Researcher: The target is a Campylobacter DUF2695 domain-containing protein: MPELGDKFMQLFEILDAQLHEHGCDHSLKLTEQILVNLGVKDVLSVLAWLEEQGGYCDCEVMLNVEQKFEYLD

The starting minibinder is: SAEIRKAFRLMMLDIMANVDEVFPKVPKHIVRELKHAIVDVLYAHFRENPDGRLSPKKIIKDVLRELRGDPNLRGLAGDVEKILRKVLKKHLN

Co-folded model of the target and the binder:
């Protein structure tokens, strides 16, 4: 798991809001944009890890990946 | 609000878990297409009703219309209707 501190939780909060407003185009477009805006240094590595967890598009990040963090919290 | 969005997300997760349970032998790429079709309808309904007051009957109608229009998904429509009736009743009433 990439070491992003609070940036994963910030990603999920922003992505949730943007998905509710725009829906998902079945890519990681919103996720990538948010990671860039949060100042993540190696965005491609984070995207690859998200895909490994079952997040192949923006909605899958929320449905398949975010729950892993809620369990730990 | 964040609380309403979280409740909506939990409902979606419950639907997706039921899809996985009902269709364990359906090819994964078809299950993924099914999930996206359902998610697209659910987000569209939430966008029109951001207070979370969603209509199960209208959601089911729209999902079934989407599935019946897709040759890869239309054979799944009957079981998906049963999933939606169960899960939407649990979360929306």
């Amino acid at each position: 798991m990439p070491e992003l501190g609070d940036k994963f939780m910030q990603l999920f909060e922003i992505l949730d809001a943007q998905l509710h407003e725009h829906g998902c185009d079945h890519s990681l477009k919103l996720t990538e944009q948010i990671l860039v805006n949060l100042g993540v240094k190696d965005v491609l590595s984070v995207l690859a890890w998200l895909e490994e967890q079952g997040g192949y598009c923006d909605c899958e990040v929320m449905l398949n990946v975010e729950q892993k963090f809620e369990y730990l919290d | 609000s964040a609380e309403i969005r979280k409740a909506f997300r939990l409902m979606m997760l419950d639907i997706m878990a039921n899809v996985d349970e009902v269709f364990p032998k359906v090819p994964k790429h078809i299950v993924r297409e099914l999930k996206h079709a359902i998610v697209d309808v659910l987000y569209a309904h939430f966008r029109e009703n951001p207070d979370g007051r969603l209509s199960p009957k209208k959601i089911i109608k729209d999902v079934l219309r989407e599935l019946r229009g897709d040759p890869n998904l239309r054979g799944l429509a009957g079981d998906v209707e049963k999933i939606l009736r169960k899960v939407l009743k649990k979360h929306l009433n």

Where do they meet?

Modeller: The target offers acidic D16, E60, E66 and E70, histidines H20 and H26, and a nonpolar patch around C59, M62 and L63. The binder covers this site with its first two helices. Every structure and binding change here is a computational prediction, with no measurement behind it. Each design mutates the template, meaning the best binder so far.

Researcher: Binder L13, in helix 1, rests against target L63, and binder V39, in helix 2, against target C59. Does L13->R/V39->R gain or lose affinity?

Modeller: It gains a great deal of predicted affinity and becomes the template. R13 keeps the L63 contact, reaches target Q67, hydrogen-bonds to the backbone of M62 and L63, and forms salt bridges with E66 and E70. R39 keeps C59 and pairs with target E60. Arginine probably suits both spots because its long stem covers nonpolar surface while its tip reaches an acid, though neither mutation can be credited alone.

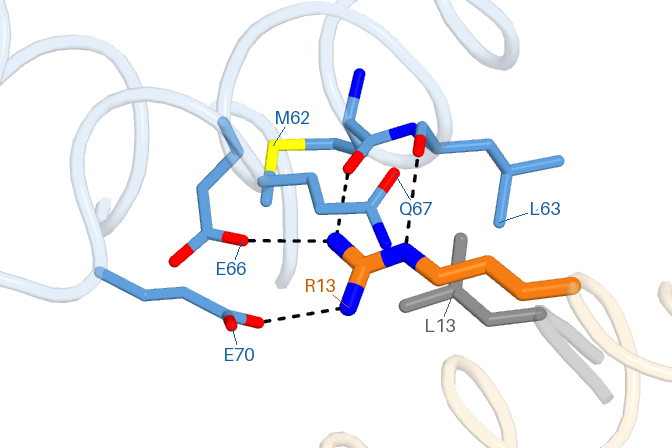
L13->R beside target M62, L63, E66, Q67 and E70, with the old side chain gray, the new one orange and target residues blue. The close-ups each come from a single predicted structure, whose polar contacts are dashed; some don't hold up in repeat predictions, and the text doesn't count them.

Researcher: Also in helix 2, binder H29 has no lasting target contact, while R39 holds target C59 and E60. How would binding shift with H29->D/R39->I?

Modeller: It would likely weaken, by the prediction, so the template stays. I39 touches target C59 and L63 but cannot form a salt bridge. Binder H36 gains hydrogen bonds to target H26 and E60, apparently too little to replace the lost charge pair.

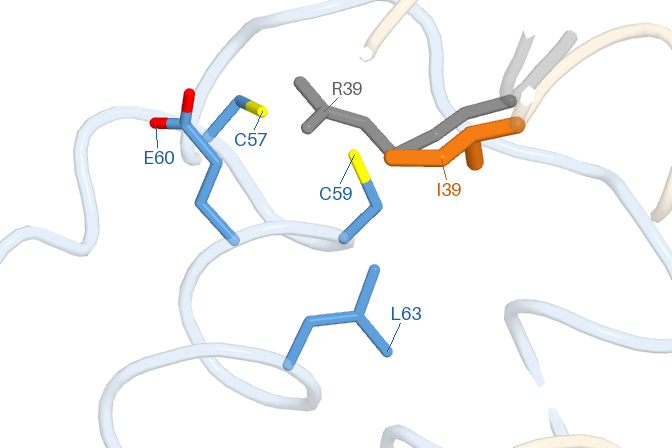
R39->I with target C57, C59, E60 and L63.

Researcher: Binder F8, in helix 1, leans on target H20, and binder D70 sits in a loop without a steady partner. True or false: F8->N/D70->N changes binding very little.

Modeller: False; predicted binding improves, and both mutations join the template. N8 hydrogen-bonds to H20, and binder Y43 picks up target G23. The histidine may prefer a polar partner, although removing a negative charge at position 70 could also help against an acidic target.

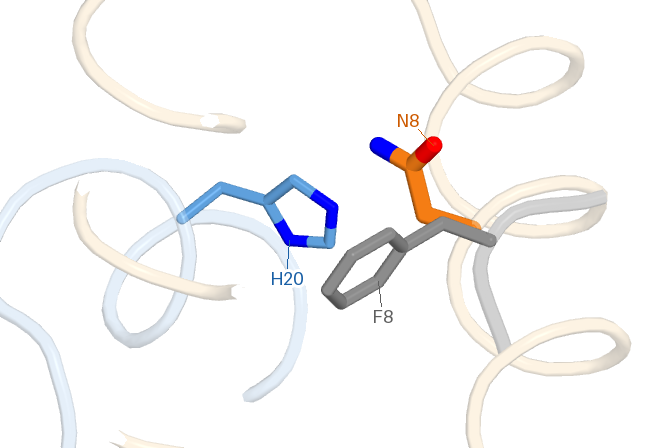
F8->N with target H20.

Researcher: In helix 2, binder R32 forms a salt bridge with target E60, and binder R47 lies against target E21. How does R32->F/R47->Q compare with the template?

Modeller: It is predicted to underperform by a wide margin. F32 only grazes E60, while Q47 touches target E21 and H22 and hydrogen-bonds to the E21 backbone. The lost salt bridge is the likeliest cause, perhaps compounded by the drop in positive charge.

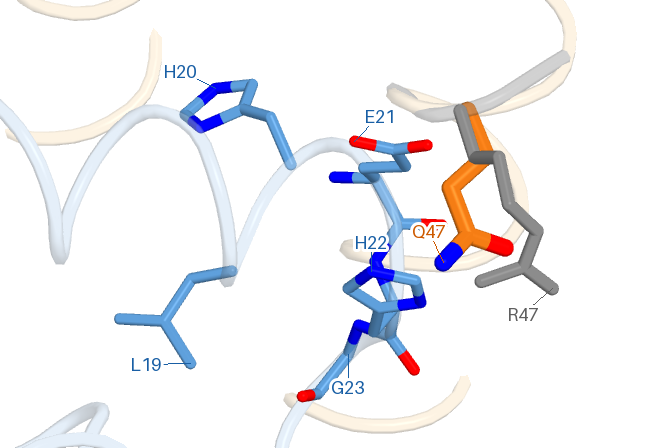
R47->Q with target H20, E21 and H22.

Researcher: Binder M12, in helix 1, sits against target L63, and binder R39 pairs with target E60. Does M12->L/R39->Q hurt or help?

Modeller: It hurts predicted binding badly. The binder has no reliable placement, so there are no new contacts to read. Glutamine lacks arginine's charge, and branched leucine may fit less well than flexible methionine.

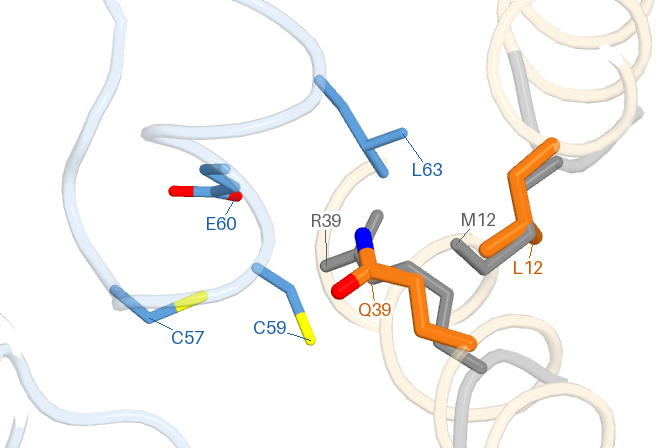
M12->L/R39->Q with target C57, C59, E60 and L63.

Researcher: Binder K6, in helix 1, has no steady partner, and H36, in helix 2, touches target H26. How would you describe the impact of K6->A/H36->N?

Modeller: Strongly negative, as modelled. N36 still touches H26, and binder Y43 loses target G23, which hardly explains so large a drop. The histidine's larger surface or the lysine's longer-range attraction may matter.

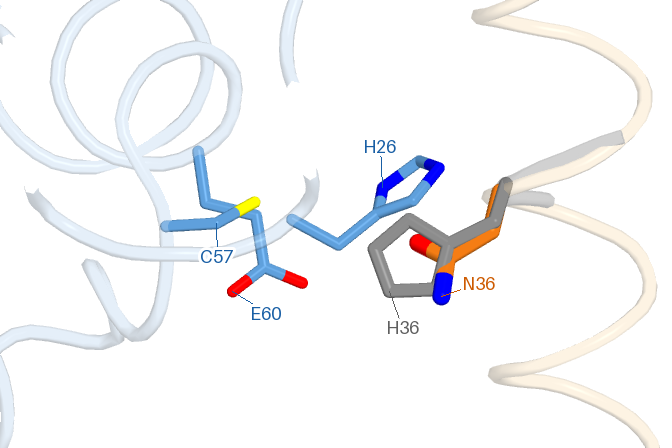
H36->N with target H26, C57 and E60.

Researcher: Binder R5, in helix 1, lies across target D16, A17 and H20, forming a salt bridge with D16. Binder M12 covers target L63. Does R5->K/M12->Q gain or lose affinity?

Modeller: It loses much of its predicted affinity, and its position on the target becomes uncertain. Lysine keeps the charge but lacks arginine's broad, flat tip, while glutamine puts a polar group beside a leucine. Either could be responsible.

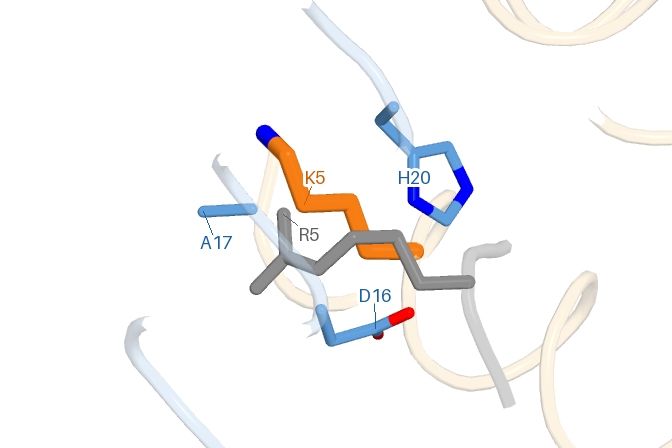
R5->K with target D16, A17 and H20.

Researcher: Binder R39 meets target C59 and E60, and binder F46, further along helix 2, meets target H20. How would binding shift with R39->D/F46->L?

Modeller: It is expected to weaken sharply. D39 still touches C59 and L46 still touches H20, but the salt bridge disappears and binder Y43 loses C59. Placing an acid near E60 probably turns attraction into repulsion.

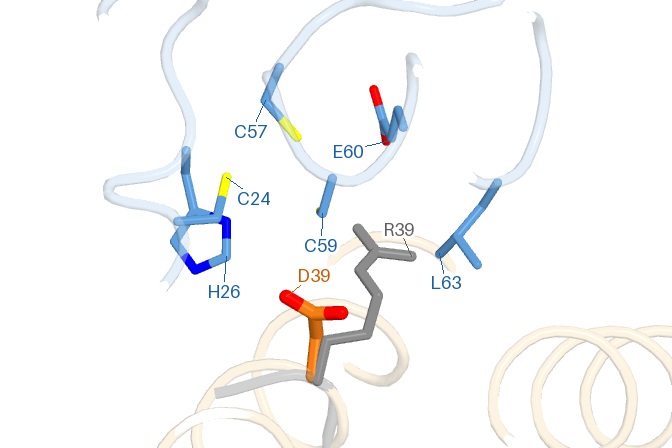
R39->D with target C57, C59, E60 and L63.

Researcher: In helix 2, binder D40 hydrogen-bonds to target H26, and binder Y43 nestles among target L19, H20, G23 and C59. True or false: D40->L/Y43->D makes little difference.

Modeller: False; computed binding deteriorates greatly, and no dependable complex emerges. Leucine's side chain cannot make that hydrogen bond, and aspartate replaces a broad ring with a small charged group, so both changes plausibly cost something.

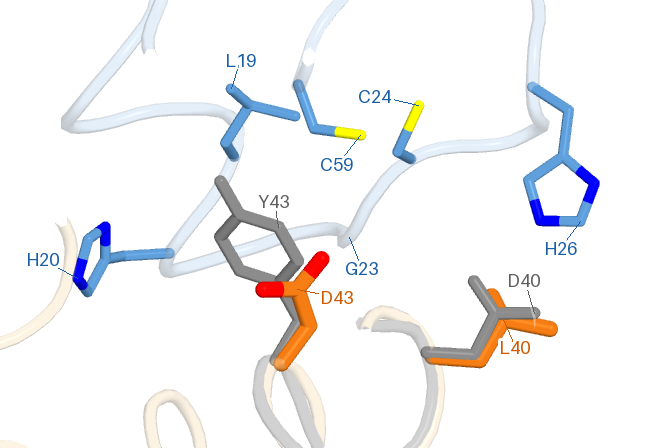
D40->L/Y43->D laid onto the earlier design's pose, with target L19, H20, G23, H26 and C59.

Researcher: Binder R9, in helix 1, pairs with target D16 and E66 and touches M62. Binder F46 rests on target H20. How does R9->I/F46->M measure up?

Modeller: It is predicted to underperform the template. I9 touches target L63, M46 keeps H20, and binder K6 finds a salt bridge with target E70. That new pair probably falls short of replacing an arginine that spans acids on separate target helices.

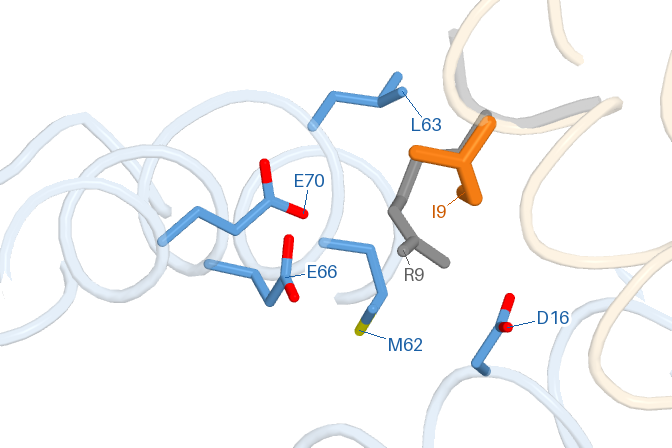
R9->I with target D16, M62, L63, E66 and E70.

Researcher: Binder A2 and E3, at the start of helix 1, make no consistent target contact. Does A2->K/E3->P hurt or help?

Modeller: It helps predicted binding, and this design becomes the template. K2 lies against target E13 and forms a salt bridge with it, extending the interface. P3 has no steady partner, but it removes a negative charge, and proline is often tolerated in a helix's first turn. Both may contribute.

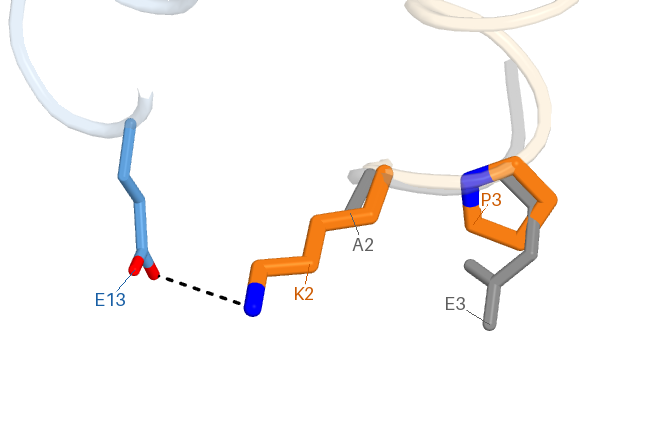
A2->K/E3->P with target E13.

Researcher: Binder R39 pairs with target E60, and binder D40 both touches and hydrogen-bonds to target H26. Does R39->K/D40->E gain or lose affinity?

Modeller: It loses heavily in predicted affinity, despite keeping both charges. K39 touches target C59 and L63 but misses E60. E40 keeps the hydrogen bond without the close packing, and binder H36 loses target C57. Side-chain shape and reach seem to matter here as well as charge.

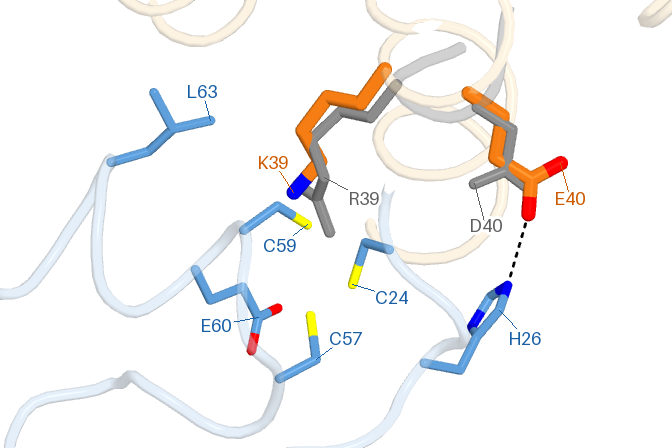
R39->K/D40->E with target H26, C57, C59, E60 and L63.

Researcher: Binder R5 has its salt bridge to target D16, and binder N8 its hydrogen bond to target H20. How would binding shift with R5->Q/N8->K?

Modeller: It would weaken greatly, according to the prediction, with no trustworthy bound arrangement. Neutral glutamine cannot keep the salt bridge, and lysine may be too long to replace asparagine beside H20.

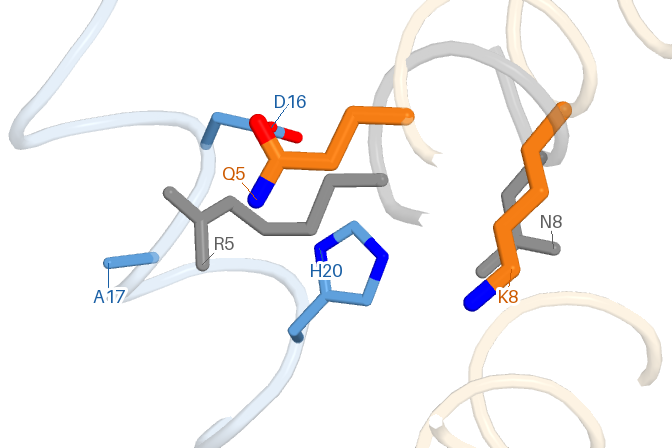
R5->Q/N8->K with target D16, A17 and H20.

Researcher: Binder R5 and R9 share target D16, and R9 also pairs with target E66 and E70. True or false: R5->Q/R9->W leaves binding much the same.

Modeller: False; modelled binding falls steeply, and the binder's placement is unresolved. The design removes both charged partners of D16, and bulky tryptophan may also crowd the surface near target M62.

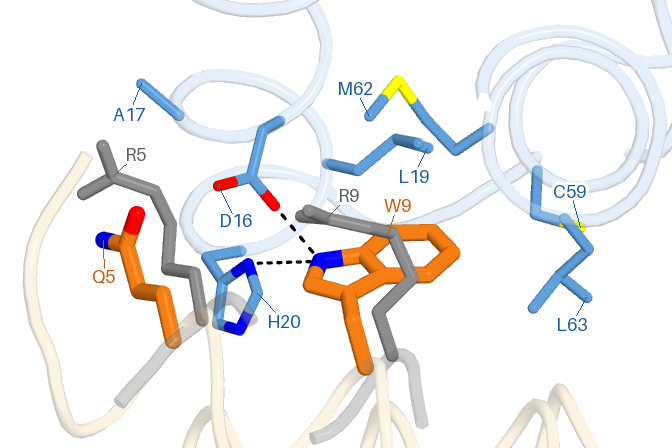
R5->Q/R9->W with target D16, A17, H20, M62 and L63.

Researcher: Binder N8 bonds to target H20, while binder R13 engages target E66, E70 and the backbone of M62 and L63. How does N8->L/R13->V compare with the template?

Modeller: It is expected to do far worse, and its contacts cannot be assigned with confidence. Neither new side chain can form hydrogen bonds or salt bridges, which probably leaves those polar target groups without their partners.

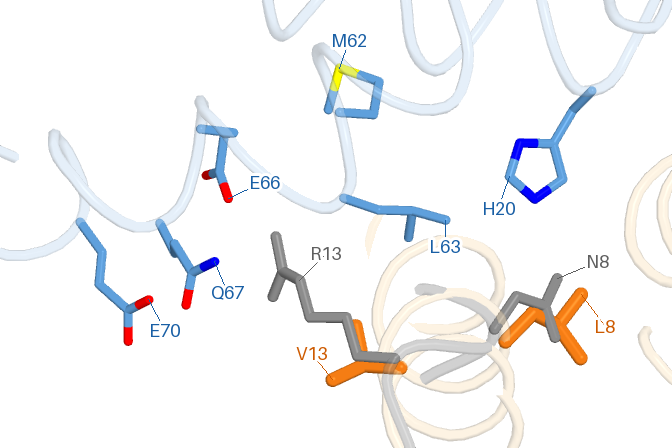
N8->L/R13->V with target H20, M62, L63, E66 and E70.

Researcher: Binder Y43 and F46 both contact target H20, and Y43 also reaches target L19, G23 and C59. Does Y43->K/F46->W hurt or help?

Modeller: It hurts severely in the prediction, leaving no well-defined complex. Tryptophan may be too large, but both designs that put a charge at position 43 fare badly, suggesting that this spot favors the ring's broad surface.

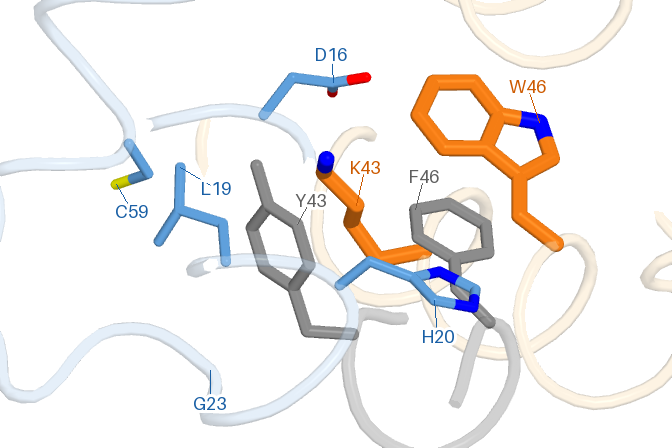
Y43->K/F46->W with target L19, H20, G23 and C59.

Researcher: Binder K2 pairs with target E13, and binder N8 hydrogen-bonds to target H20. What is the impact of K2->A/N8->I?

Modeller: Very negative, as computed. A2 makes no lasting contact, and I8 touches H20 without a hydrogen bond. Binder R39 gains target L63, while binder Y43 loses target G23. Losing the polar links probably explains the drop, though their shares cannot be separated.

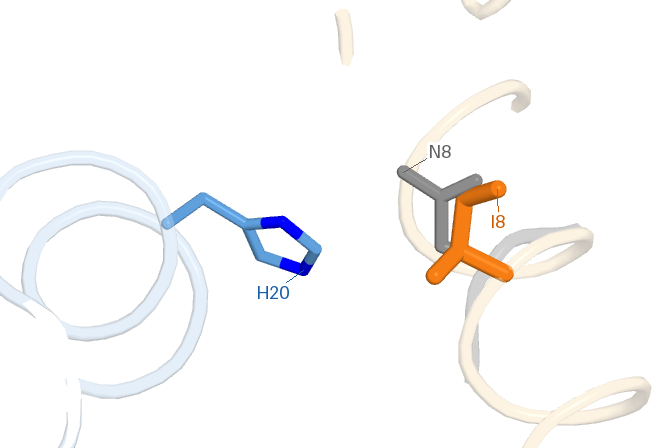
N8->I with target H20.

Researcher: Binder P3 has no regular target contact, and binder R39 holds target C59 and E60. Does P3->R/R39->V gain or lose affinity?

Modeller: It loses a lot of predicted affinity. R3 finds no steady partner, and V39 keeps only C59. Binder H36 gains a hydrogen bond to E60, but binder R9 loses target E70, and binder D40 and Y43 shed some packing. The missing salt bridge at position 39 is again a likely cause.

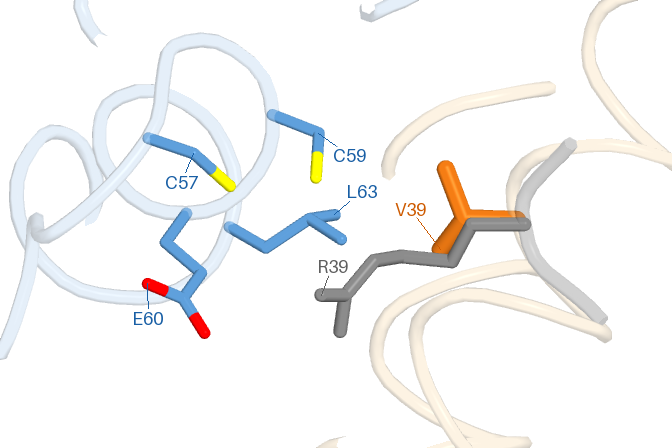
R39->V with target C57, C59, E60 and L63.

Researcher: Which design is best overall?

Modeller: The one carrying A2->K/E3->P/F8->N/L13->R/V39->R/D70->N. It is predicted to bind far better than the start, with a confidently modelled interface. Its sequence is: SKPIRKANRLMMRDIMANVDEVFPKVPKHIVRELKHAIRDVLYAHFRENPDGRLSPKKIIKDVLRELRGNPNLRGLAGDVEKILRKVLKKHLN

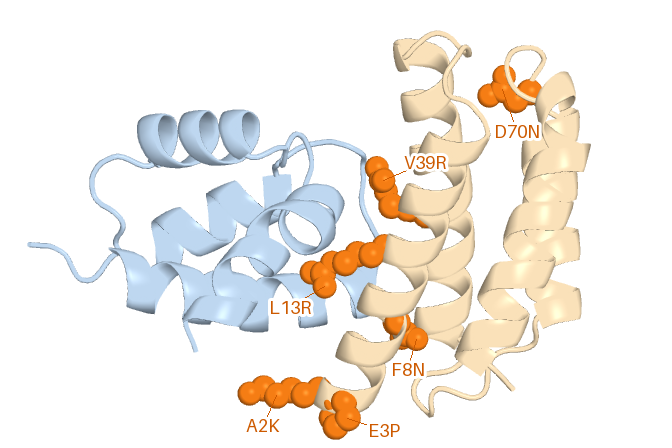
The whole final complex, with the target pale blue, the binder pale orange and side chains that differ from the start as orange spheres.

Researcher: What does this target want from a binder?

Modeller: The predictions favor positive side chains placed where they reach its acids. On helix 1, that means K2 for target E13, R5 for D16, R9 for D16, E66 and E70, and R13 for E66, E70 and the nearby backbone. On helix 2, it means R32 and R39 for target E60.

They also favor compact polar partners for the histidines, with binder N8 at target H20 and binder H36 and D40 at target H26. Nonpolar and aromatic side chains complete the fit: binder M12 on target L63, Y43 among target L19, H20, G23 and C59, and binder F46 on target H20.

They argue against removing interface arginines, even for lysine, putting an acid near target E60, making position 8 nonpolar, or replacing Y43 with a charged residue. Because the mutations come in pairs, each single-position preference remains an inference.